# Nanobody mutations against a DUF4376 domain-containing protein

The target is a DUF4376 domain-containing protein from Alphaproteobacteria: MSIITIRPKTPTGADVNAERDRRLHMQPFTVAGYNATIVVEGDASDRQNLLALGTIAQGMIEAGSTDLMQYRDGANVVHALTPAQMHELWMKGAALISAVSRASWLLKDDPNGIPADFAEDSYWPA

The starting nanobody, numbered sequentially along its chain, is: QVQLQESGGGLVQAGGSLRLSCTTSGRTSDIIVISWFRQAPGEEREFVGAIRLSDGSTYYADSVKGRFTISRDNAKNTFYLQMNSLKTEDTAVYYCAAVVFFSDGDDQGISIYWGQGTQVTVSS

Co-folded model of the target and the binder:
Amino acid sequence: MSIITIRPKTPTGADVNAERDRRLHMQPFTVAGYNATIVVEGDASDRQNLLALGTIAQGMIEAGSTDLMQYRDGANVVHALTPAQMHELWMKGAALISAVSRASWLLKDDPNGIPADFAEDSYWPA
Amino acid sequence: QVQLQESGGGLVQAGGSLRLSCTTSGRTSDIIVISWFRQAPGEEREFVGAIRLSDGSTYYADSVKGRFTISRDNAKNTFYLQMNSLKTEDTAVYYCAAVVFFSDGDDQGISIYWGQGTQVTVSS
Repeated sequence: MSIITIRPKTPTGADVNAERDRRLHMQPFTVAGYNATIVVEGDASDRQNLLALGTIAQGMIEAGSTDLMQYRDGANVVHALTPAQMHELWMKGAALISAVSRASWLLKDDPNGIPADFAEDSYWPA
Repeated sequence: QVQLQESGGGLVQAGGSLRLSCTTSGRTSDIIVISWFRQAPGEEREFVGAIRLSDGSTYYADSVKGRFTISRDNAKNTFYLQMNSLKTEDTAVYYCAAVVFFSDGDDQGISIYWGQGTQVTVSS
């Protein structure tokens, strides 16, 4: 008679990356003086787009421009933002990406291996 | 690495026009923004305008809006600043800059590369 041993699935770096990506996806933001929530899709192309608009916004702020900039969010809503508001959106998005990425690194680099409960909120930023 | 070279500067009378070029080389596929800046003697470098490469949208400082136009050539390695209705206060060294975005595994990086500048002098 053989004994069948069932082992819990061991988390991989790819499992942590999927959880990281889930936590960056479709995240709501507010910016000062803007009267709506902006839902950032958070995929790689949106991150590049936010960076591009953020760097342009910085230049426009330094030049004293208040011309509105358009940002299409993850819900396909087009937001007309001042350069200051666009820059704030980029800074908040970058802060979230940095915090979530740092949490993912700590999990993947844990000397005791990736915890089985790595998806619990306590491992990730609020 | 990205290199930029400006050209097309010179002396022009007020009310005239001039077209500057910014030629990019090296690892140009990672460029996400091309910007133009200018610096007059004794002044800080100031933003003139930018083009977002993903969709070609353009942005301008209020001081040049309606007079300056940024465009990109068919080969996508040269960017132009068309300057019309030039004023003496447009006299400056003009620089192009490239914002480059890298994604390396789980991390993202940004670098800014500058050209050497080209002199524009607007005489009254």

The structures and binding effects described here may be plausible, but all are computed and none is measured.

## The CDR1 and CDR3 loops

What does I32→Y, in the binder's CDR1, do to the starting design? Predicted binding is far weaker. I32 rests against L51 and A52 on a target helix, whereas the tyrosine candidate cannot be placed reliably on the target. The ring may be too large for this spot.

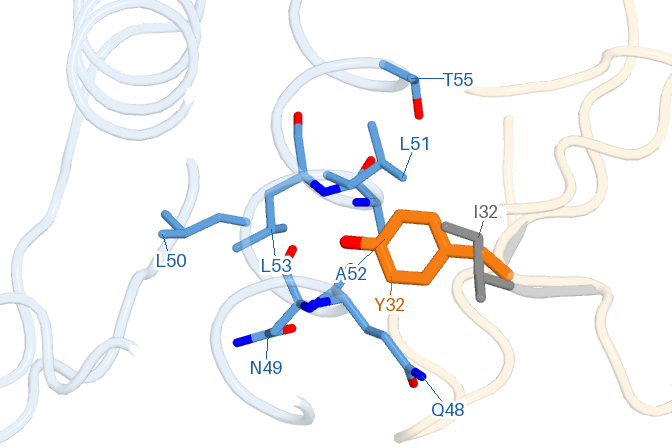
I32→Y laid onto the earlier pose, with the old side chain gray, the new one orange, and target residues including L51 and A52 blue. Only one of the repeated predictions is pictured each time, with dashes for its possible hydrogen bonds; a bond that most other predictions lack is treated as absent in the text.

How does I110→F in CDR3 fare? It ranks better and becomes the running best. Both side chains touch target L51, and binder Q108 gains a hydrogen bond to target R47. The broader ring plausibly covers the hydrophobic surface more fully.

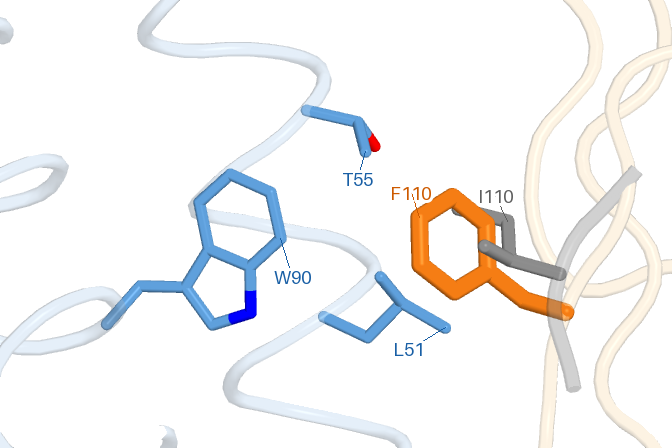
I110→F beside target L51, T55 and W90.

With F110 carried forward, what follows from F101→S, also in CDR3? The candidate is far less likely to bind, by the model. F101 lies against target Q48 and L51, and with serine no dependable binding arrangement emerges. A small polar group probably cannot replace the ring's nonpolar surface.

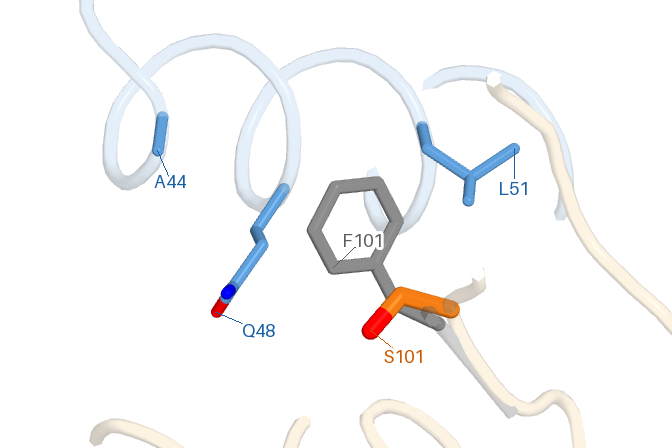
F101→S laid onto the earlier pose, near target A44, Q48 and L51.

How does I32→Y behave now that the binder carries F110? Again it ranks far worse. Isoleucine's contacts with target L51 and A52 give way to an uncertain placement, so the CDR3 mutation does not appear to compensate.

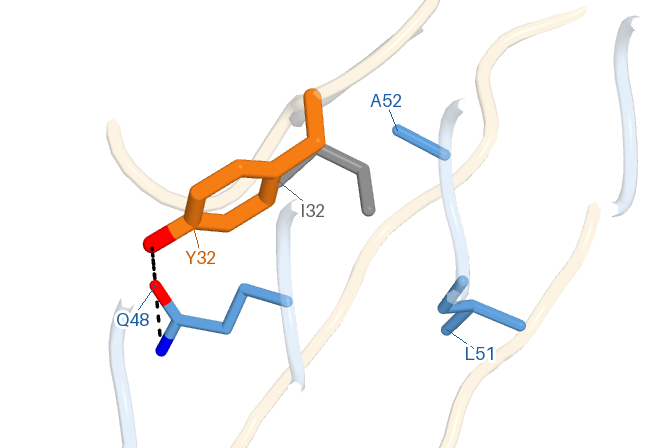
I32→Y with target Q48, L51 and A52.

## The CDR2 and CDR1 surface

What is the effect of Y59→W in CDR2? It is expected to hurt greatly. Y59 sits against target I56 and M60 on the helix and M69 on a strand. With tryptophan the model finds no convincing complex, perhaps because the double ring does not fit between them.

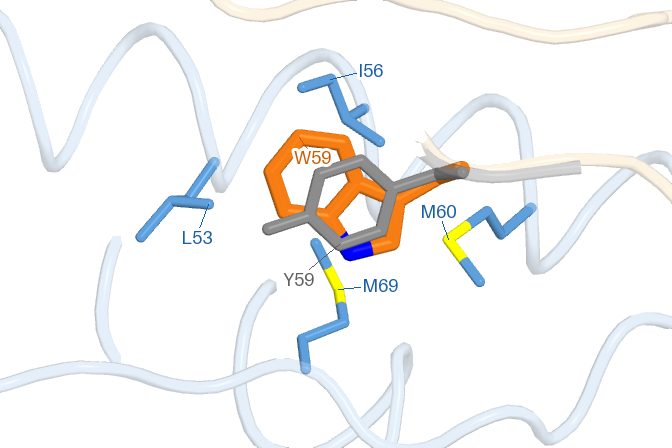
Y59→W among target L53, I56, M60 and M69.

Where does R52→I, in the same loop, rank? It ranks better and is carried forward. Arginine touches target A52 and L53. Isoleucine keeps both and adds target I56, while binder Y59 now reaches target L53. This hydrophobic patch seems to prefer a compact nonpolar side chain to a long charged one.

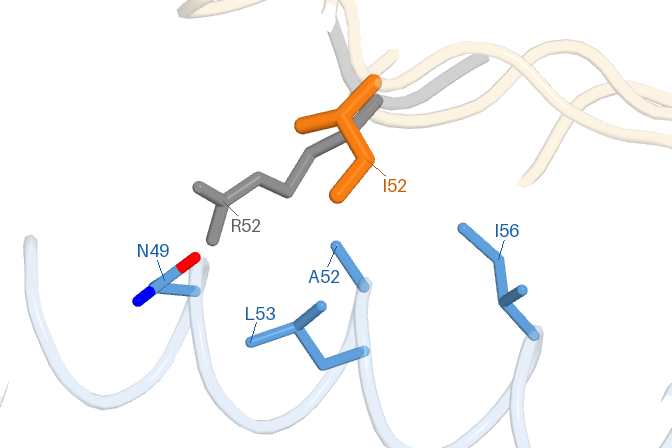
R52→I facing target N49, A52, L53 and I56.

What happens with I32→L in CDR1? Predicted binding is about the same, and the running best keeps isoleucine. Leucine retains target L51 but trades A52 for Q48, and binder Q108 stops packing against target R47. Similar size and hydrophobicity probably explain the tolerance.

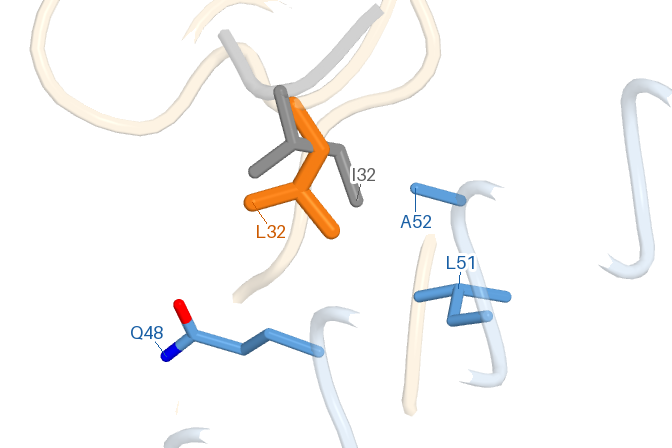
I32→L beside target Q48, L51 and A52.

How does the neighboring mutation V33→F compare? It is predicted to destabilize the complex severely. Valine touches target A52 and I56. Phenylalanine touches these and T55, but binder F110 loses a contact it has with target W90 in the running best. Extra bulk here may disturb the fit elsewhere.

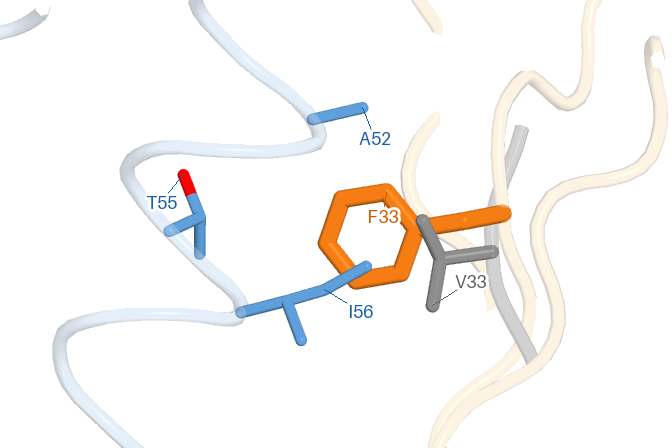
V33→F against target A52, T55 and I56.

What comes of L53→R in the binder's CDR2? The candidate ranks about level with the running best and is not kept. Neither leucine nor arginine makes a lasting contact with the target, which likely explains why such different chemistry matters so little.

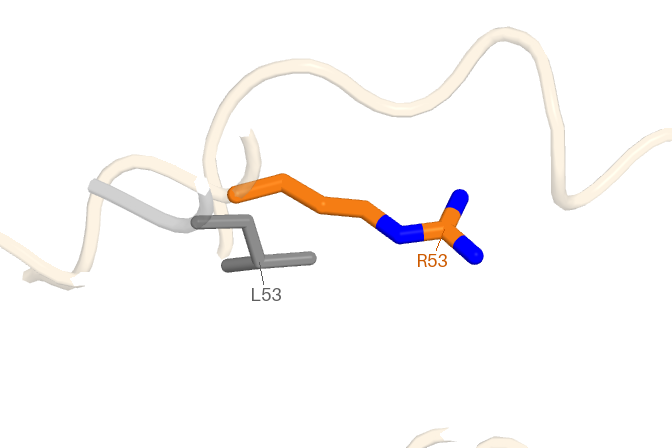
Binder L53→R, with no target residue near enough to draw.

Back in CDR1, what does I32→K do? Predicted binding is much weaker. Isoleucine lies against target L51 and A52, but the lysine candidate has no trustworthy pose. Burying a charge against those nonpolar residues would presumably be costly.

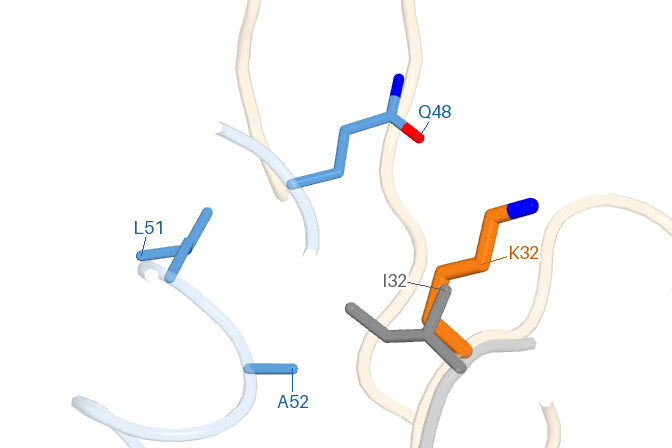
I32→K near target Q48, L51 and A52.

## The polar stretch of CDR3, and CDR2

How does Q108→E in CDR3 affect the design? It is expected to help, and it joins the running best. Glutamine's hydrogen bond to target R47 becomes a salt bridge, with the packing preserved. Binder D106 also gains a backbone hydrogen bond to target W105 and loses its salt bridge to target R20. Pairing opposite charges at R47 is the likeliest source of the net gain.

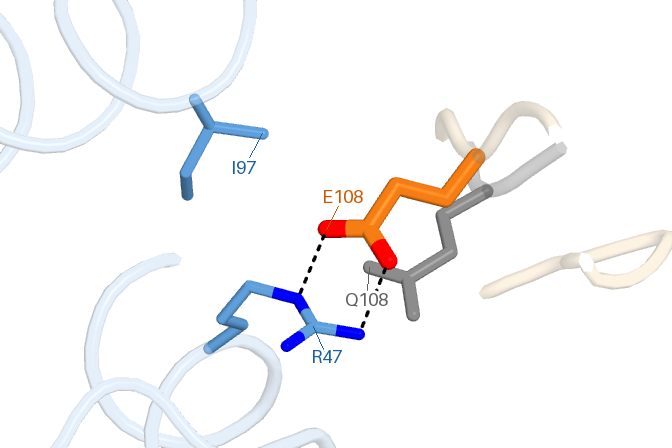
Q108→E with target R47 and I97.

What about A50→V in CDR2? This candidate is less likely to bind, by the model. Alanine touches target I56, whereas valine meets target G59 and the nanobody sits differently. There may be too little room for a branched side chain in the original arrangement.

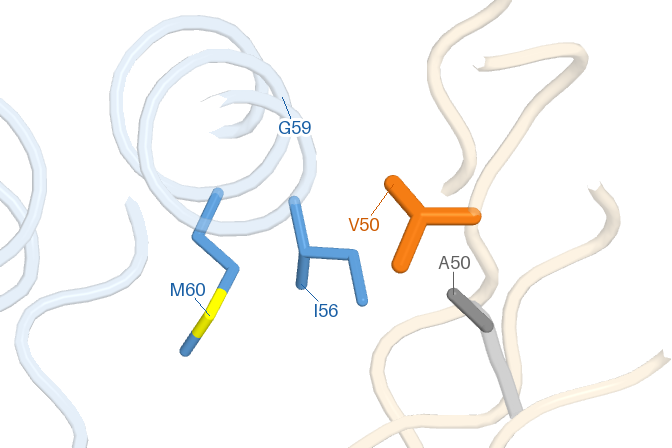
A50→V near target I56, G59 and M60.

Where does I52→F, also in CDR2, leave the design? It ranks far worse. The ring keeps target A52 and L53 but exchanges I56 for N49. Binder Y59 loses a hydrogen bond to the backbone of target Q70, and binder F110 leaves target W90, although binder D106 gains a hydrogen bond to target N17. Such scattered changes suggest that the ring unsettles the wider interface.

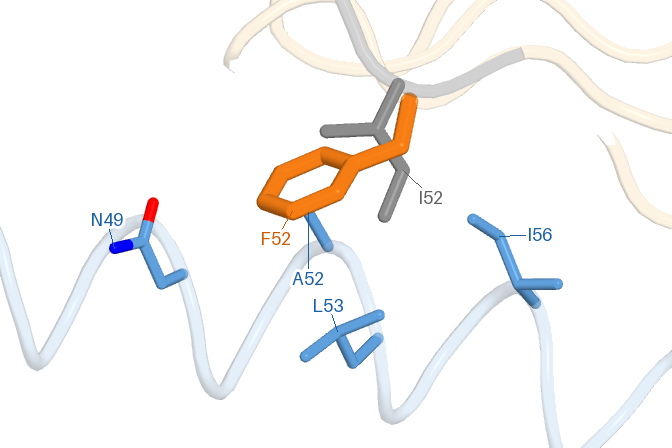
I52→F beside target N49, A52, L53 and I56.

What is the result of D106→E in CDR3? Predicted binding is essentially unchanged, so aspartate stays. Either residue forms a salt bridge with target K108 and a backbone hydrogen bond to target W105. Neither interaction seems sensitive to the extra length.

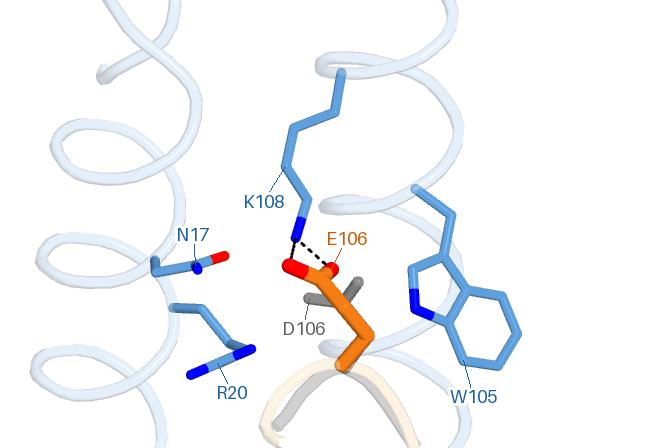
D106→E among target N17, R20, W105 and K108.

## Along the target helix

How does I52→Y in CDR2 fare? It is expected to hurt. Like phenylalanine, tyrosine touches target N49, A52 and L53, gives up I56, and costs binder Y59 its bond to target Q70. It also hydrogen-bonds to target N49, and binder D106 regains its salt bridge to target R20, which may explain why the penalty is smaller than phenylalanine's.

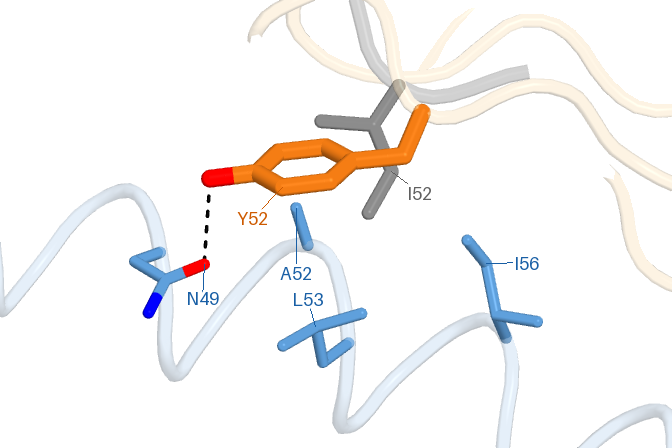
I52→Y facing target N49, A52, L53 and I56.

What does V33→Y do in CDR1? Predicted binding is weaker. Tyrosine keeps valine's contacts with target A52 and I56 and adds a hydrogen bond to T55. Binder F47 reaches target I56, and binder D106 pairs with target R20. However, binder I32, I52 and Y59 lose their links to target L51, A52 and Q70, respectively. As with phenylalanine, a ring here appears to make contacts at other residues' expense.

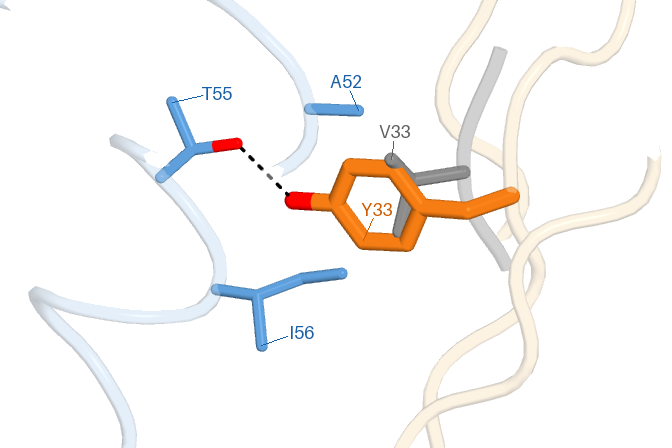
V33→Y against target A52, T55 and I56.

What follows from F110→I, which restores the starting residue in CDR3? It is predicted to destabilize the complex. F110 by now spans target L51, T55 and W90, while isoleucine reaches only L51. Binder I52 also loses target A52, and binder D106 loses its backbone bond to target W105. This supports the idea that the ring's reach matters here.

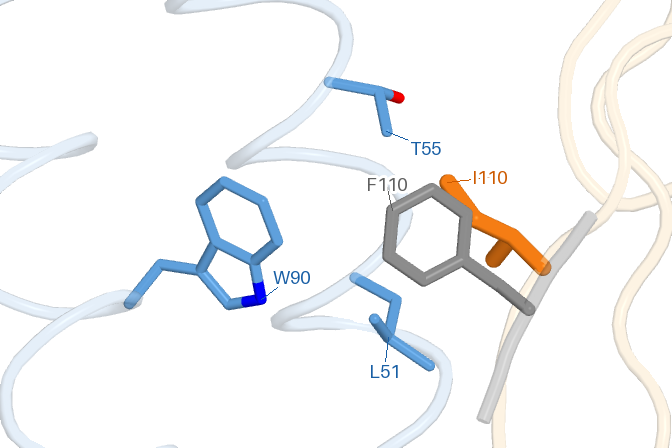
F110→I beside target L51, T55 and W90.

## The whole interface

The best design overall carries R52→I + Q108→E + I110→F. It ranks far better than the start, and its interface is predicted with confidence.

Its sequence is: QVQLQESGGGLVQAGGSLRLSCTTSGRTSDIIVISWFRQAPGEEREFVGAIILSDGSTYYADSVKGRFTISRDNAKNTFYLQMNSLKTEDTAVYYCAAVVFFSDGDDEGFSIYWGQGTQVTVSS

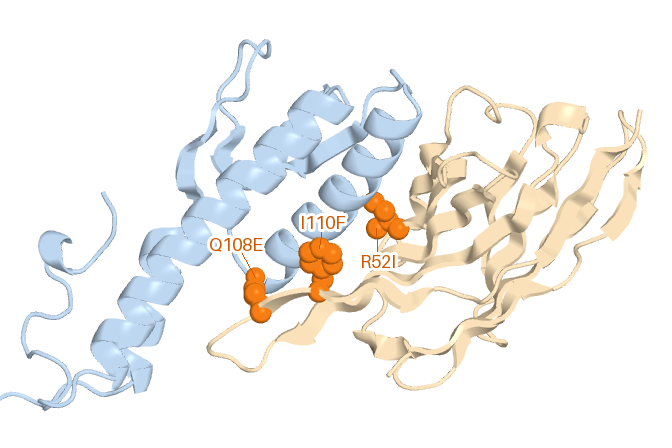
The final complex, with the target pale blue, the binder pale orange, and the side chains from R52→I + Q108→E + I110→F as orange spheres.

The predictions favor a closely fitted hydrophobic surface over the target helix from L51 to M60. On the binder, that means a medium aliphatic residue at 32 (isoleucine or leucine), valine at 33, alanine at 50 and isoleucine at 52, together with the rings of Y59, F101 and F110.

Around this core, they favor acidic CDR3 residues facing the target's basic ones: binder E108 for target R47, and either acid at binder 106 for target K108. Framework residues F47, D62 and K65 also contact the target in the model, but their importance is untested.

The binder changes to avoid, by these predictions, are tyrosine or lysine at 32, aromatic rings at 33 or 52, arginine at 52, extra bulk at 50 or 59, and loss of the ring at 101 or 110.